The target was the large ribosomal subunit protein uL22c from Mesangiospermae.

Target sequence: MTNQKTVADTSSKKNSNSSKEIRVVGKRMGISFLKAQRIIDQIRGRSYEETLMILELMPYRASYLILKLVYSAAANANHNMGLNEANLVLTSAEVNKGIIVKRLRPRAQGRSYMIKRPTCHIKIVLKEKSFMDQSKT

Starting binder sequence: DEIAGFREYHRNFERRLPSEEARRLERRRRELLAAEGEPSREEIRELRRLDDELMADYRRRRAANQ

Co-folded model of the target and the binder:
Amino acid sequence: MTNQKTVADTSSKKNSNSSKEIRVVGKRMGISFLKAQRIIDQIRGRSYEETLMILELMPYRASYLILKLVYSAAANANHNMGLNEANLVLTSAEVNKGIIVKRLRPRAQGRSYMIKRPTCHIKIVLKEKSFMDQSKT
Amino acid sequence: DEIAGFREYHRNFERRLPSEEARRLERRRRELLAAEGEPSREEIRELRRLDDELMADYRRRRAANQ
């Protein structure tokens, strides 16, 4: 069981001079593109808490994979930038078609033939709500 | 602590939708999610409204008496 986290970068203040956003990419996820897009369309633009509520109501395996991705992104934002998870918003969420993973089995002596498994890529961007709500006018 | 409590409460609520309206909404939500093919824009908007209504119903039941 590997429970290793990178905590050594918290001592450097110059290291977090970039914008306060977290980008996470789930590469080659074993989810149908259409099903992933349906789920992403339901959570785009919602707060982190609402996203968790909606994903937990979905009994699909695809929603569980996306839940793990979002949870990991929020934990990364808290660990690396000290952002409060309760103040995070999914500002961007996209699904792209991935590579079709082919498993060719030479010699059709058994019952083997080409198996095609579609994959997709899911990109999620989280930002702190206070940054979005900080509209001084 | 508050996030963990919210998760545990949410999991218990998932199986105990007491009102007929909430069950009806969830059944329709599942039908739209199970449909094959590309969803129309109207179906996407309806799904978002169904989610909003379910979350609102949950908040009302939690905050007040039934």

All structures and binding effects here were predicted rather than measured, and experiments might show otherwise.

## Mutant 1: I3L

The binder substitution I3L gave a predicted loss against the starting design, which remained the reference. Ile3, in the N-terminal loop, had no persistent target contact, yet with leucine the binder could not be placed reliably. The contacts did not explain this sensitivity.

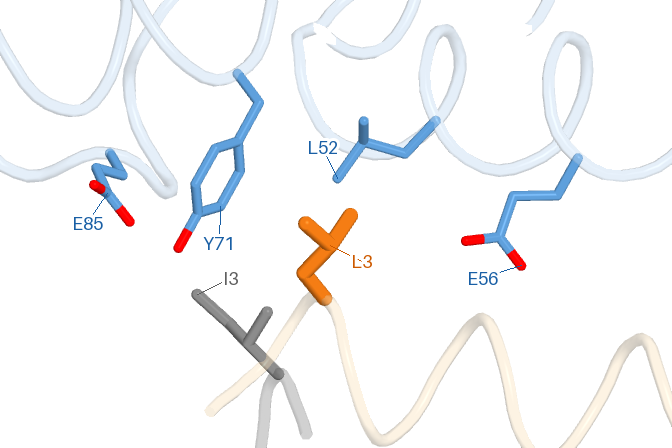
I3L overlaid on the reference pose, with the old side chain in gray, the new one in orange, and target residues Leu52, Glu56, Tyr71 and Glu85 in blue. Each close-up shows one of several predicted models, with close polar atoms joined by dashes; the description keeps to bonds found in a majority of the models.

## Mutant 2: R7L

R7L came out behind in the prediction and was dropped. Arg7, in binder helix 1, had only grazed target Glu56, and the leucine mutant's placement was uncertain. A positive charge near that carboxylate may have helped even without close contact.

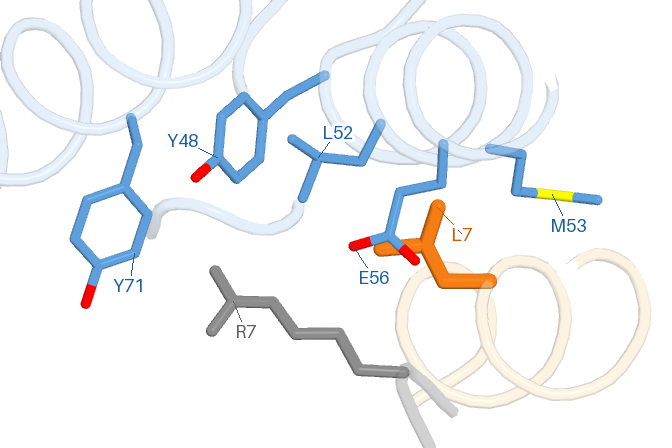
R7L overlaid on the reference pose, with target Leu52, Met53 and Glu56.

## Mutant 3: M55Y

M55Y was computed to be unfavorable and was not kept. From binder helix 3, Met55 had rested against target Glu50, Met53 and Ile54; with tyrosine, no dependable binding mode emerged. A rigid, bulky ring probably fitted this largely nonpolar patch less well than an aliphatic chain.

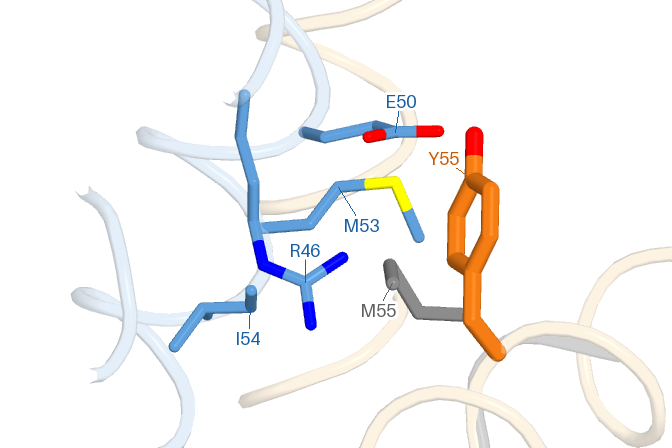
M55Y superimposed on the reference pose, with target Glu50, Met53 and Ile54.

## Mutant 4: E36Q, L47E, D51H

With E36Q, L47E and D51H together, the modelled interface deteriorated, and the reference stood. The binder's loop residue Glu36 had brushed target Arg38, while Leu47 and Asp51 in helix 3 lay against target Gln42 and Ile54, respectively. The mutant's position was unresolved. A new charge at 47 or a ring at 51 could have disturbed the helix's fit, but neither was tested alone.

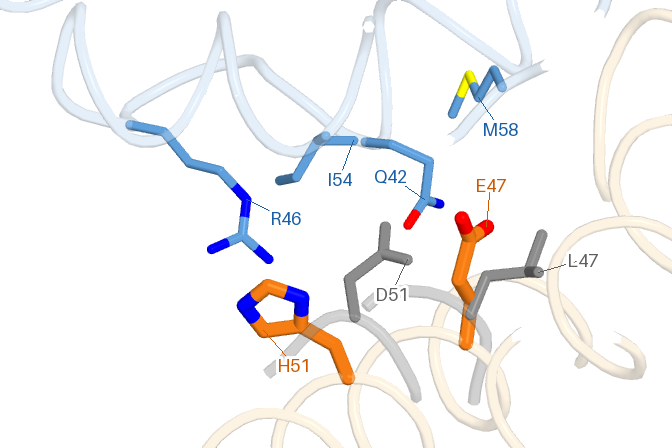
D51H and L47E overlaid on the reference pose, with target Gln42, Arg46, Ile54 and Met58.

## Mutant 5: I44N

I44N came out about level in the prediction and was not adopted. Ile44, in binder helix 3, had only skimmed target Asp41 and Gln42, whereas Asn44 sat against Asp41 and hydrogen-bonded to it. Hydrogen bonds also appeared from the binder's Leu33 backbone to target Tyr60, and from binder Arg48 to the target's Gln42 backbone. These may only have repaid the cost of taking polar groups out of water.

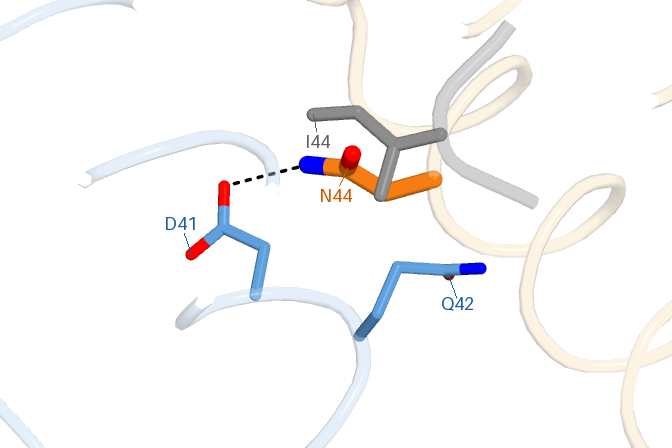
I44N with target Asp41 and Gln42.

## Mutant 6: R29M, L47S

Pairing R29M with L47S produced a large predicted loss, and both were discarded. Arg29, in binder helix 2, had lain against target Leu57 and hydrogen-bonded to its backbone, while binder Leu47 covered target Gln42. Methionine could not donate that bond, and serine offered little packing surface. Either change might explain why the mutant found no reliable placement.

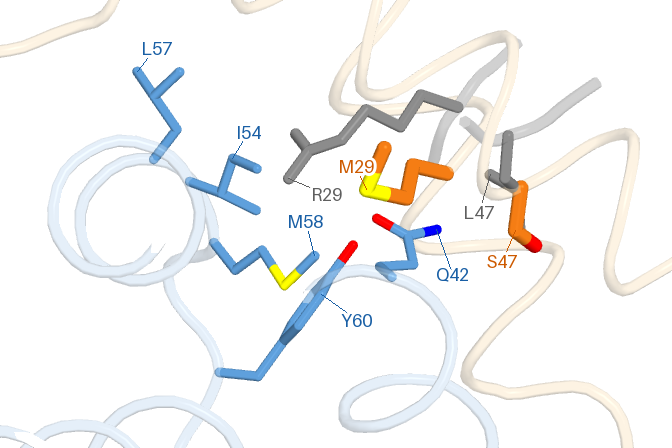
R29M and L47S with target Gln42, Leu57 and Met58.

## Mutant 7: P39L

P39L gave a predicted gain and became the reference. In the loop between binder helices 2 and 3, Leu39 leaned on target Arg38 as proline had, and binder Leu33 gained contact with target Pro59. Leucine may have covered the arginine's aliphatic stem better, or a freer backbone may have let the loop settle.

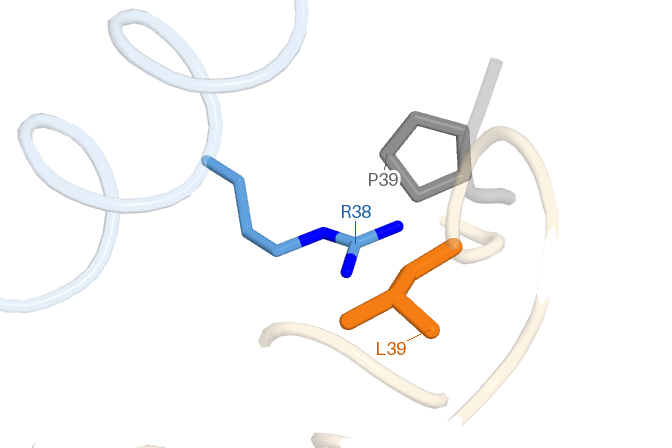
P39L with target Arg38.

## Mutant 8: L39D, M55H

The mutant carrying L39D and M55H was expected to be a much weaker binder than the new reference and was set aside. Binder Leu39 had met target Arg38, and binder Met55 the target's Glu50, Met53 and Ile54. Although aspartate could in principle pair with arginine, no convincing complex formed in the model. Making both nonpolar contacts more polar was a plausible cause.

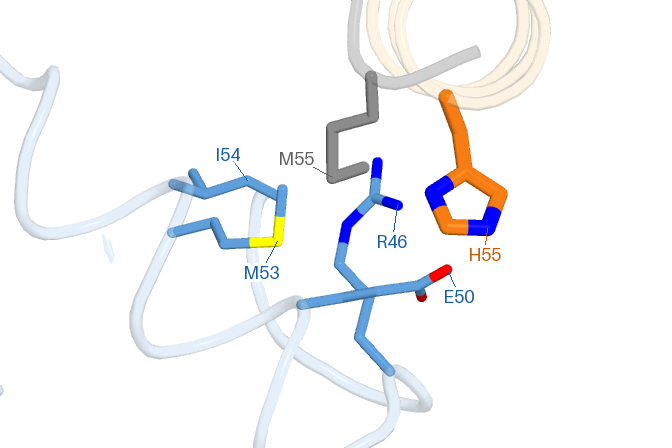
M55H overlaid on the reference pose, with target Glu50, Met53 and Ile54.

## Mutant 9: H10F, R48N

H10F with R48N fell far behind in the prediction, leaving the reference unchanged. His10, in binder helix 1, had contacted target Leu57. Arg48, in helix 3, had hydrogen-bonded to the backbone of target Asp41, Gln42 and Arg44, despite the nearby positive charge of target Arg46. The mutant's docking was uncertain. Asparagine was probably too short to maintain that network, though the phenylalanine may also have contributed.

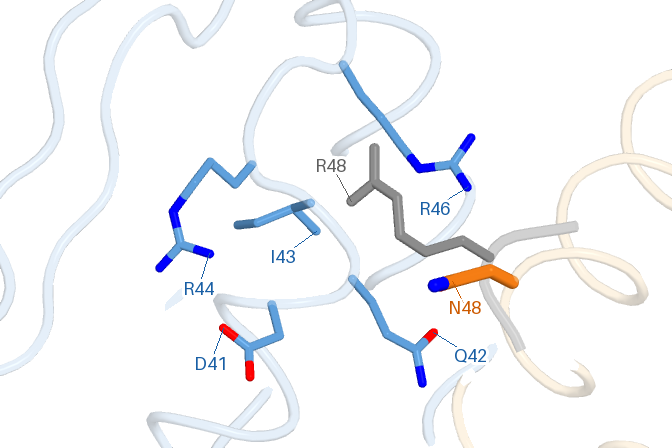
R48N with target Asp41, Gln42, Arg44 and Arg46.

## Mutant 10: L33D

L33D was computed to be strongly unfavorable and was rejected. Leu33, in binder helix 2, had nestled against target Pro59 and Tyr60, with its backbone hydrogen-bonded to Tyr60. The aspartate mutant had no trustworthy pose, suggesting that these rings were better matched by a hydrophobic side chain than by a short, charged one.

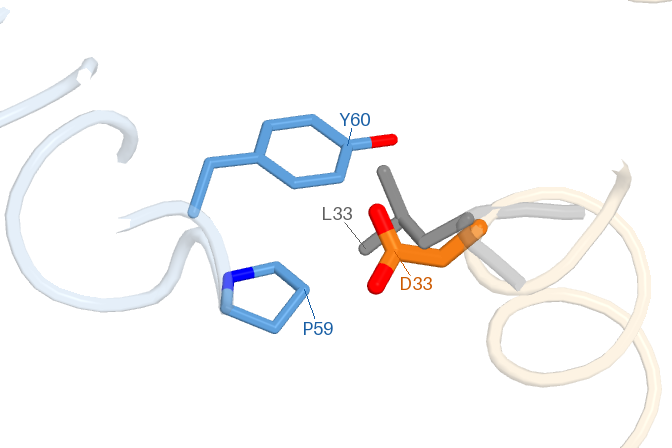
L33D superimposed on the reference pose, with target Pro59 and Tyr60.

## Mutant 11: H10R

The modelled interface deteriorated with H10R, so the reference kept histidine. Binder His10 had rested on target Leu57, whereas Arg10 lay against target Glu56, and binder Leu33 lost contact with target Pro59. In this background, approaching an acidic residue apparently did not make up for leaving Leu57.

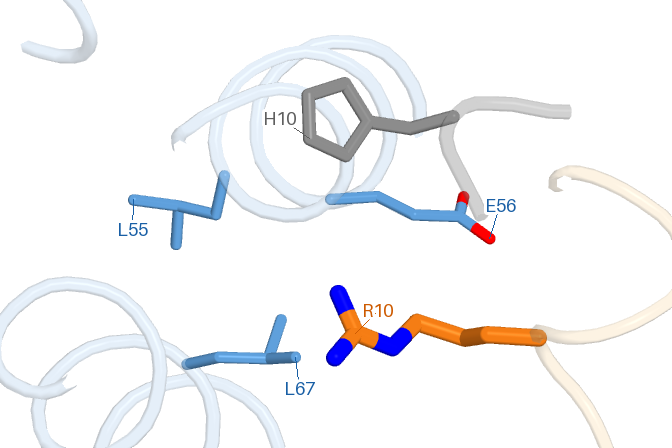
H10R with the reference binder overlaid on the new pose, showing target Leu55, Glu56 and Leu67.

## Mutant 12: E2I, L33S, R48G

Combining E2I, L33S and R48G brought a large predicted loss, and none was retained. Binder Glu2, in the N-terminal loop, had touched target Met53 and the like-charged Glu49. Any relief from removing that charge was presumably outweighed by losing the binder's Leu33 side chain at target Pro59 and Tyr60, or its Arg48 bonds to the target backbone. The mutant could not be positioned with confidence.

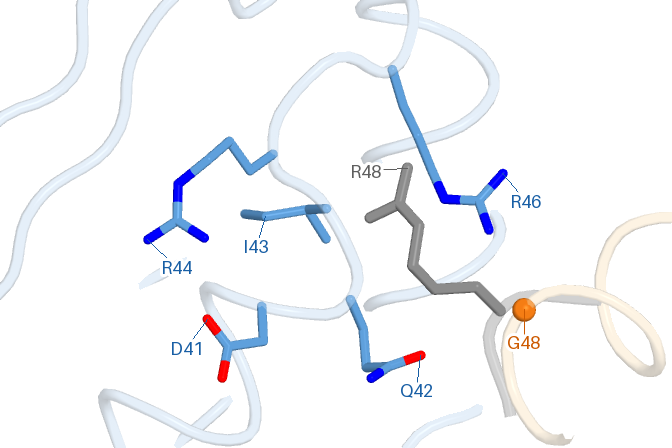
R48G overlaid on the reference pose, with target Asp41, Gln42, Arg44 and Arg46.

## Mutant 13: E2P, D51N, M55I

With E2P, D51N and M55I, the modelled interface improved greatly, and this mutant became the reference. Binder Pro2 only brushed target Glu49 and Leu52, ending the like-charge pairing with Glu49. Binder Asn51 kept aspartate's contact with target Ile54 and added a hydrogen bond to target Gln42. Binder Ile55 stayed on target Met53 and Ile54 but, unlike methionine, did not engage Glu50.

Elsewhere, binder Phe6 reached target Glu56, binder Ile44 met target Asp41, and the binder's Leu33 backbone bonded to target Arg38. Less negative charge facing an acidic target helix, a new hydrogen-bond donor and compact hydrophobic packing could all have helped; their shares were not separable.

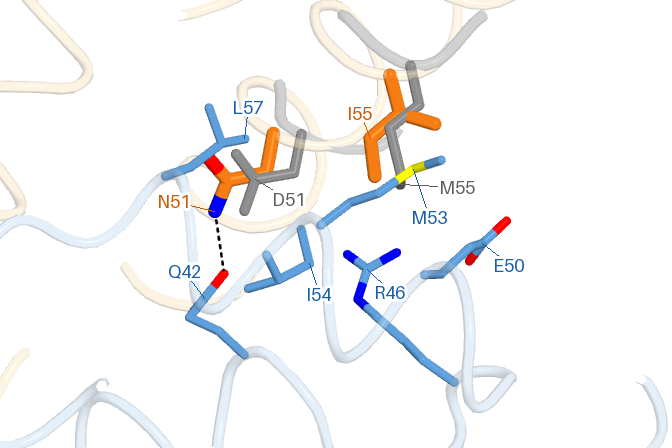
M55I and D51N with target Gln42, Glu50, Met53 and Ile54.

## Mutant 14: I3L, R29Q, D52E

I3L, R29Q and D52E together came out far behind the new reference in the prediction and were dropped. In that reference, binder Ile3 lay against target Leu52 and Met53, binder Arg29 bonded to the target's Leu57 backbone, and binder Asp52 formed a salt bridge with target Arg46. The mutant lacked a well-defined binding mode. Though chemically mild, the substitutions altered branching or reach, which these contacts may not have tolerated.

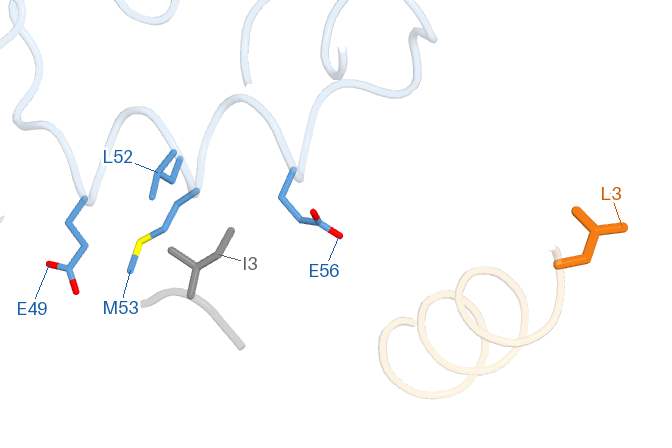
I3L overlaid on the reference pose, with target Glu49, Leu52, Met53 and Glu56.

## Mutant 15: H10R, R29H

The mutant with H10R and R29H was expected to be a stronger binder and took over as the reference. Binder Arg10 now stayed against target Leu57, as histidine had, while binder His29 traded arginine's hydrogen bond to the Leu57 backbone for packing against that residue. Binder Pro2 settled onto target Leu52, although binder Leu33 and Ile44 lost their packing with target Pro59 and Asp41, respectively.

H10R alone had been a predicted loss in mutant 11. Its effect therefore seemed to depend on context, either His29 or the substitutions from mutant 13, unless R29H simply outweighed it.

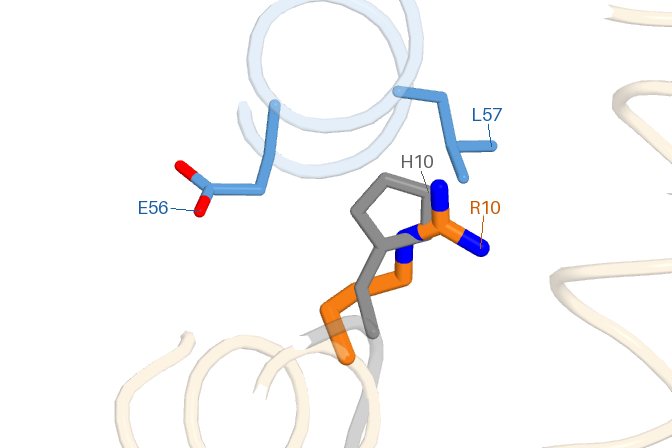
H10R with target Glu56 and Leu57.

## Mutant 16: R16P, L33D

R16P with L33D was computed to be highly unfavorable and was not kept. The binder's loop residue Arg16 had made no lasting contact, and Pro16 only grazed target Met53 and Leu57. Binder Asp33 formed a salt bridge with target Arg38 and still touched Tyr60, but lost Leu33's backbone hydrogen bonds to both and its contact with target Met58.

The binder shifted: its Arg10 paired with target Glu56, and its His29 and Ile44 met target Pro59 and Asp41, while its Pro2 and Ile3 left the target's Leu52–Met53 patch. The new salt bridges apparently could not replace the lost contacts, consistent with mutant 10, though proline may also have strained the loop.

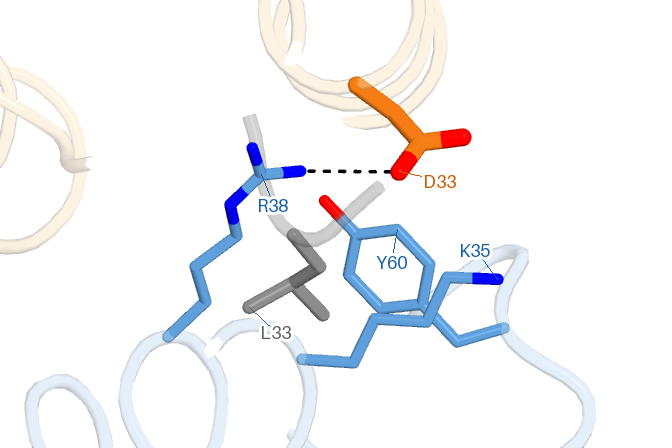
L33D with the reference binder overlaid on the new pose, showing target Lys35, Arg38 and Tyr60.

## Mutant 17: I3L, A35K, E42A

I3L, A35K and E42A gave a predicted loss, and the reference held. Binder Leu3 kept isoleucine's contact with target Leu52 but not Met53. The binder's loop residue Lys35 preserved alanine's backbone hydrogen bond to target Arg38, and position 42 in helix 3 had no stable contact before or after. Binder Asn51 also lost contact with target Leu57. Poorer packing at position 3 was a plausible cause, since I3L had also lost on its own, but it was not isolated here.

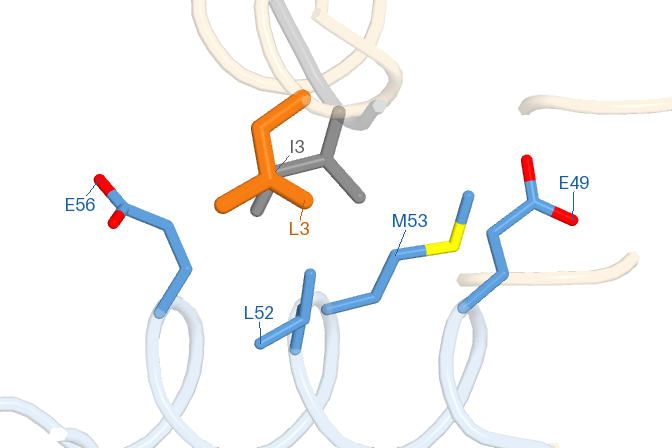
I3L with target Glu49, Leu52, Met53 and Glu56.

## Final design

Mutant 15 was the best design overall and came out far ahead of the start in the prediction, with a confidently modelled interface. It carried E2P, H10R, R29H, P39L, D51N and M55I.

Final binder sequence: DPIAGFREYRRNFERRLPSEEARRLERRHRELLAAEGELSREEIRELRRLNDELIADYRRRRAANQ

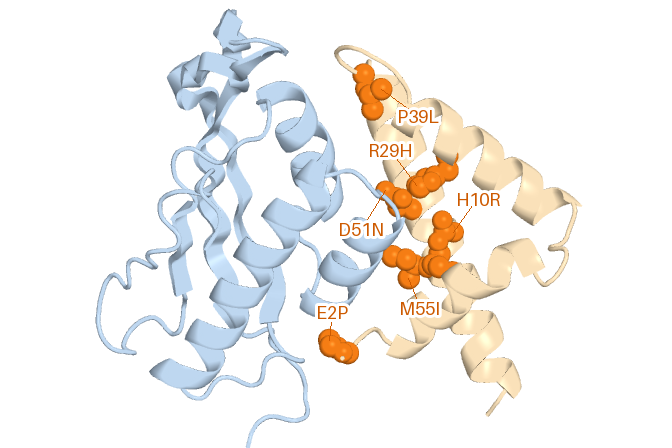
The whole final complex, with the target in pale blue, the binder in pale orange and the side chains that differ from the start as orange spheres.

The predictions favored a binder that covered the target's hydrophobic Leu52, Met53, Ile54 and Leu57. Binder Ile3, Phe6, Leu54, Ile55 and Tyr58 supplied nonpolar surface there, with Arg10 and His29 also lying against Leu57. Leucine was preferred at binder position 33, against target Met58 and Tyr60, and at 39, against target Arg38, which the binder's backbone also held at 33, 35 and 37.

The favored polar arrangement had a long donor, binder Arg48, reaching the backbone of target Asp41 and Arg44, and a neutral amide, binder Asn51, bonding to target Gln42. Binder Asp52 paired with target Arg46, binder Arg7 with target Glu56, and binder Arg59 with target Glu49 and Glu50, while binder position 2 was uncharged.

Single substitutions in the binder argued against leucine at 3 or 7, tyrosine at 55 and especially aspartate at 33; arginine at 10 came out ahead only alongside other changes. With less certainty, combined substitutions argued against shortening Arg48 or making Leu39 or Leu47 polar. Overall, the predictions favored added polar contacts only where the main hydrophobic packing was preserved.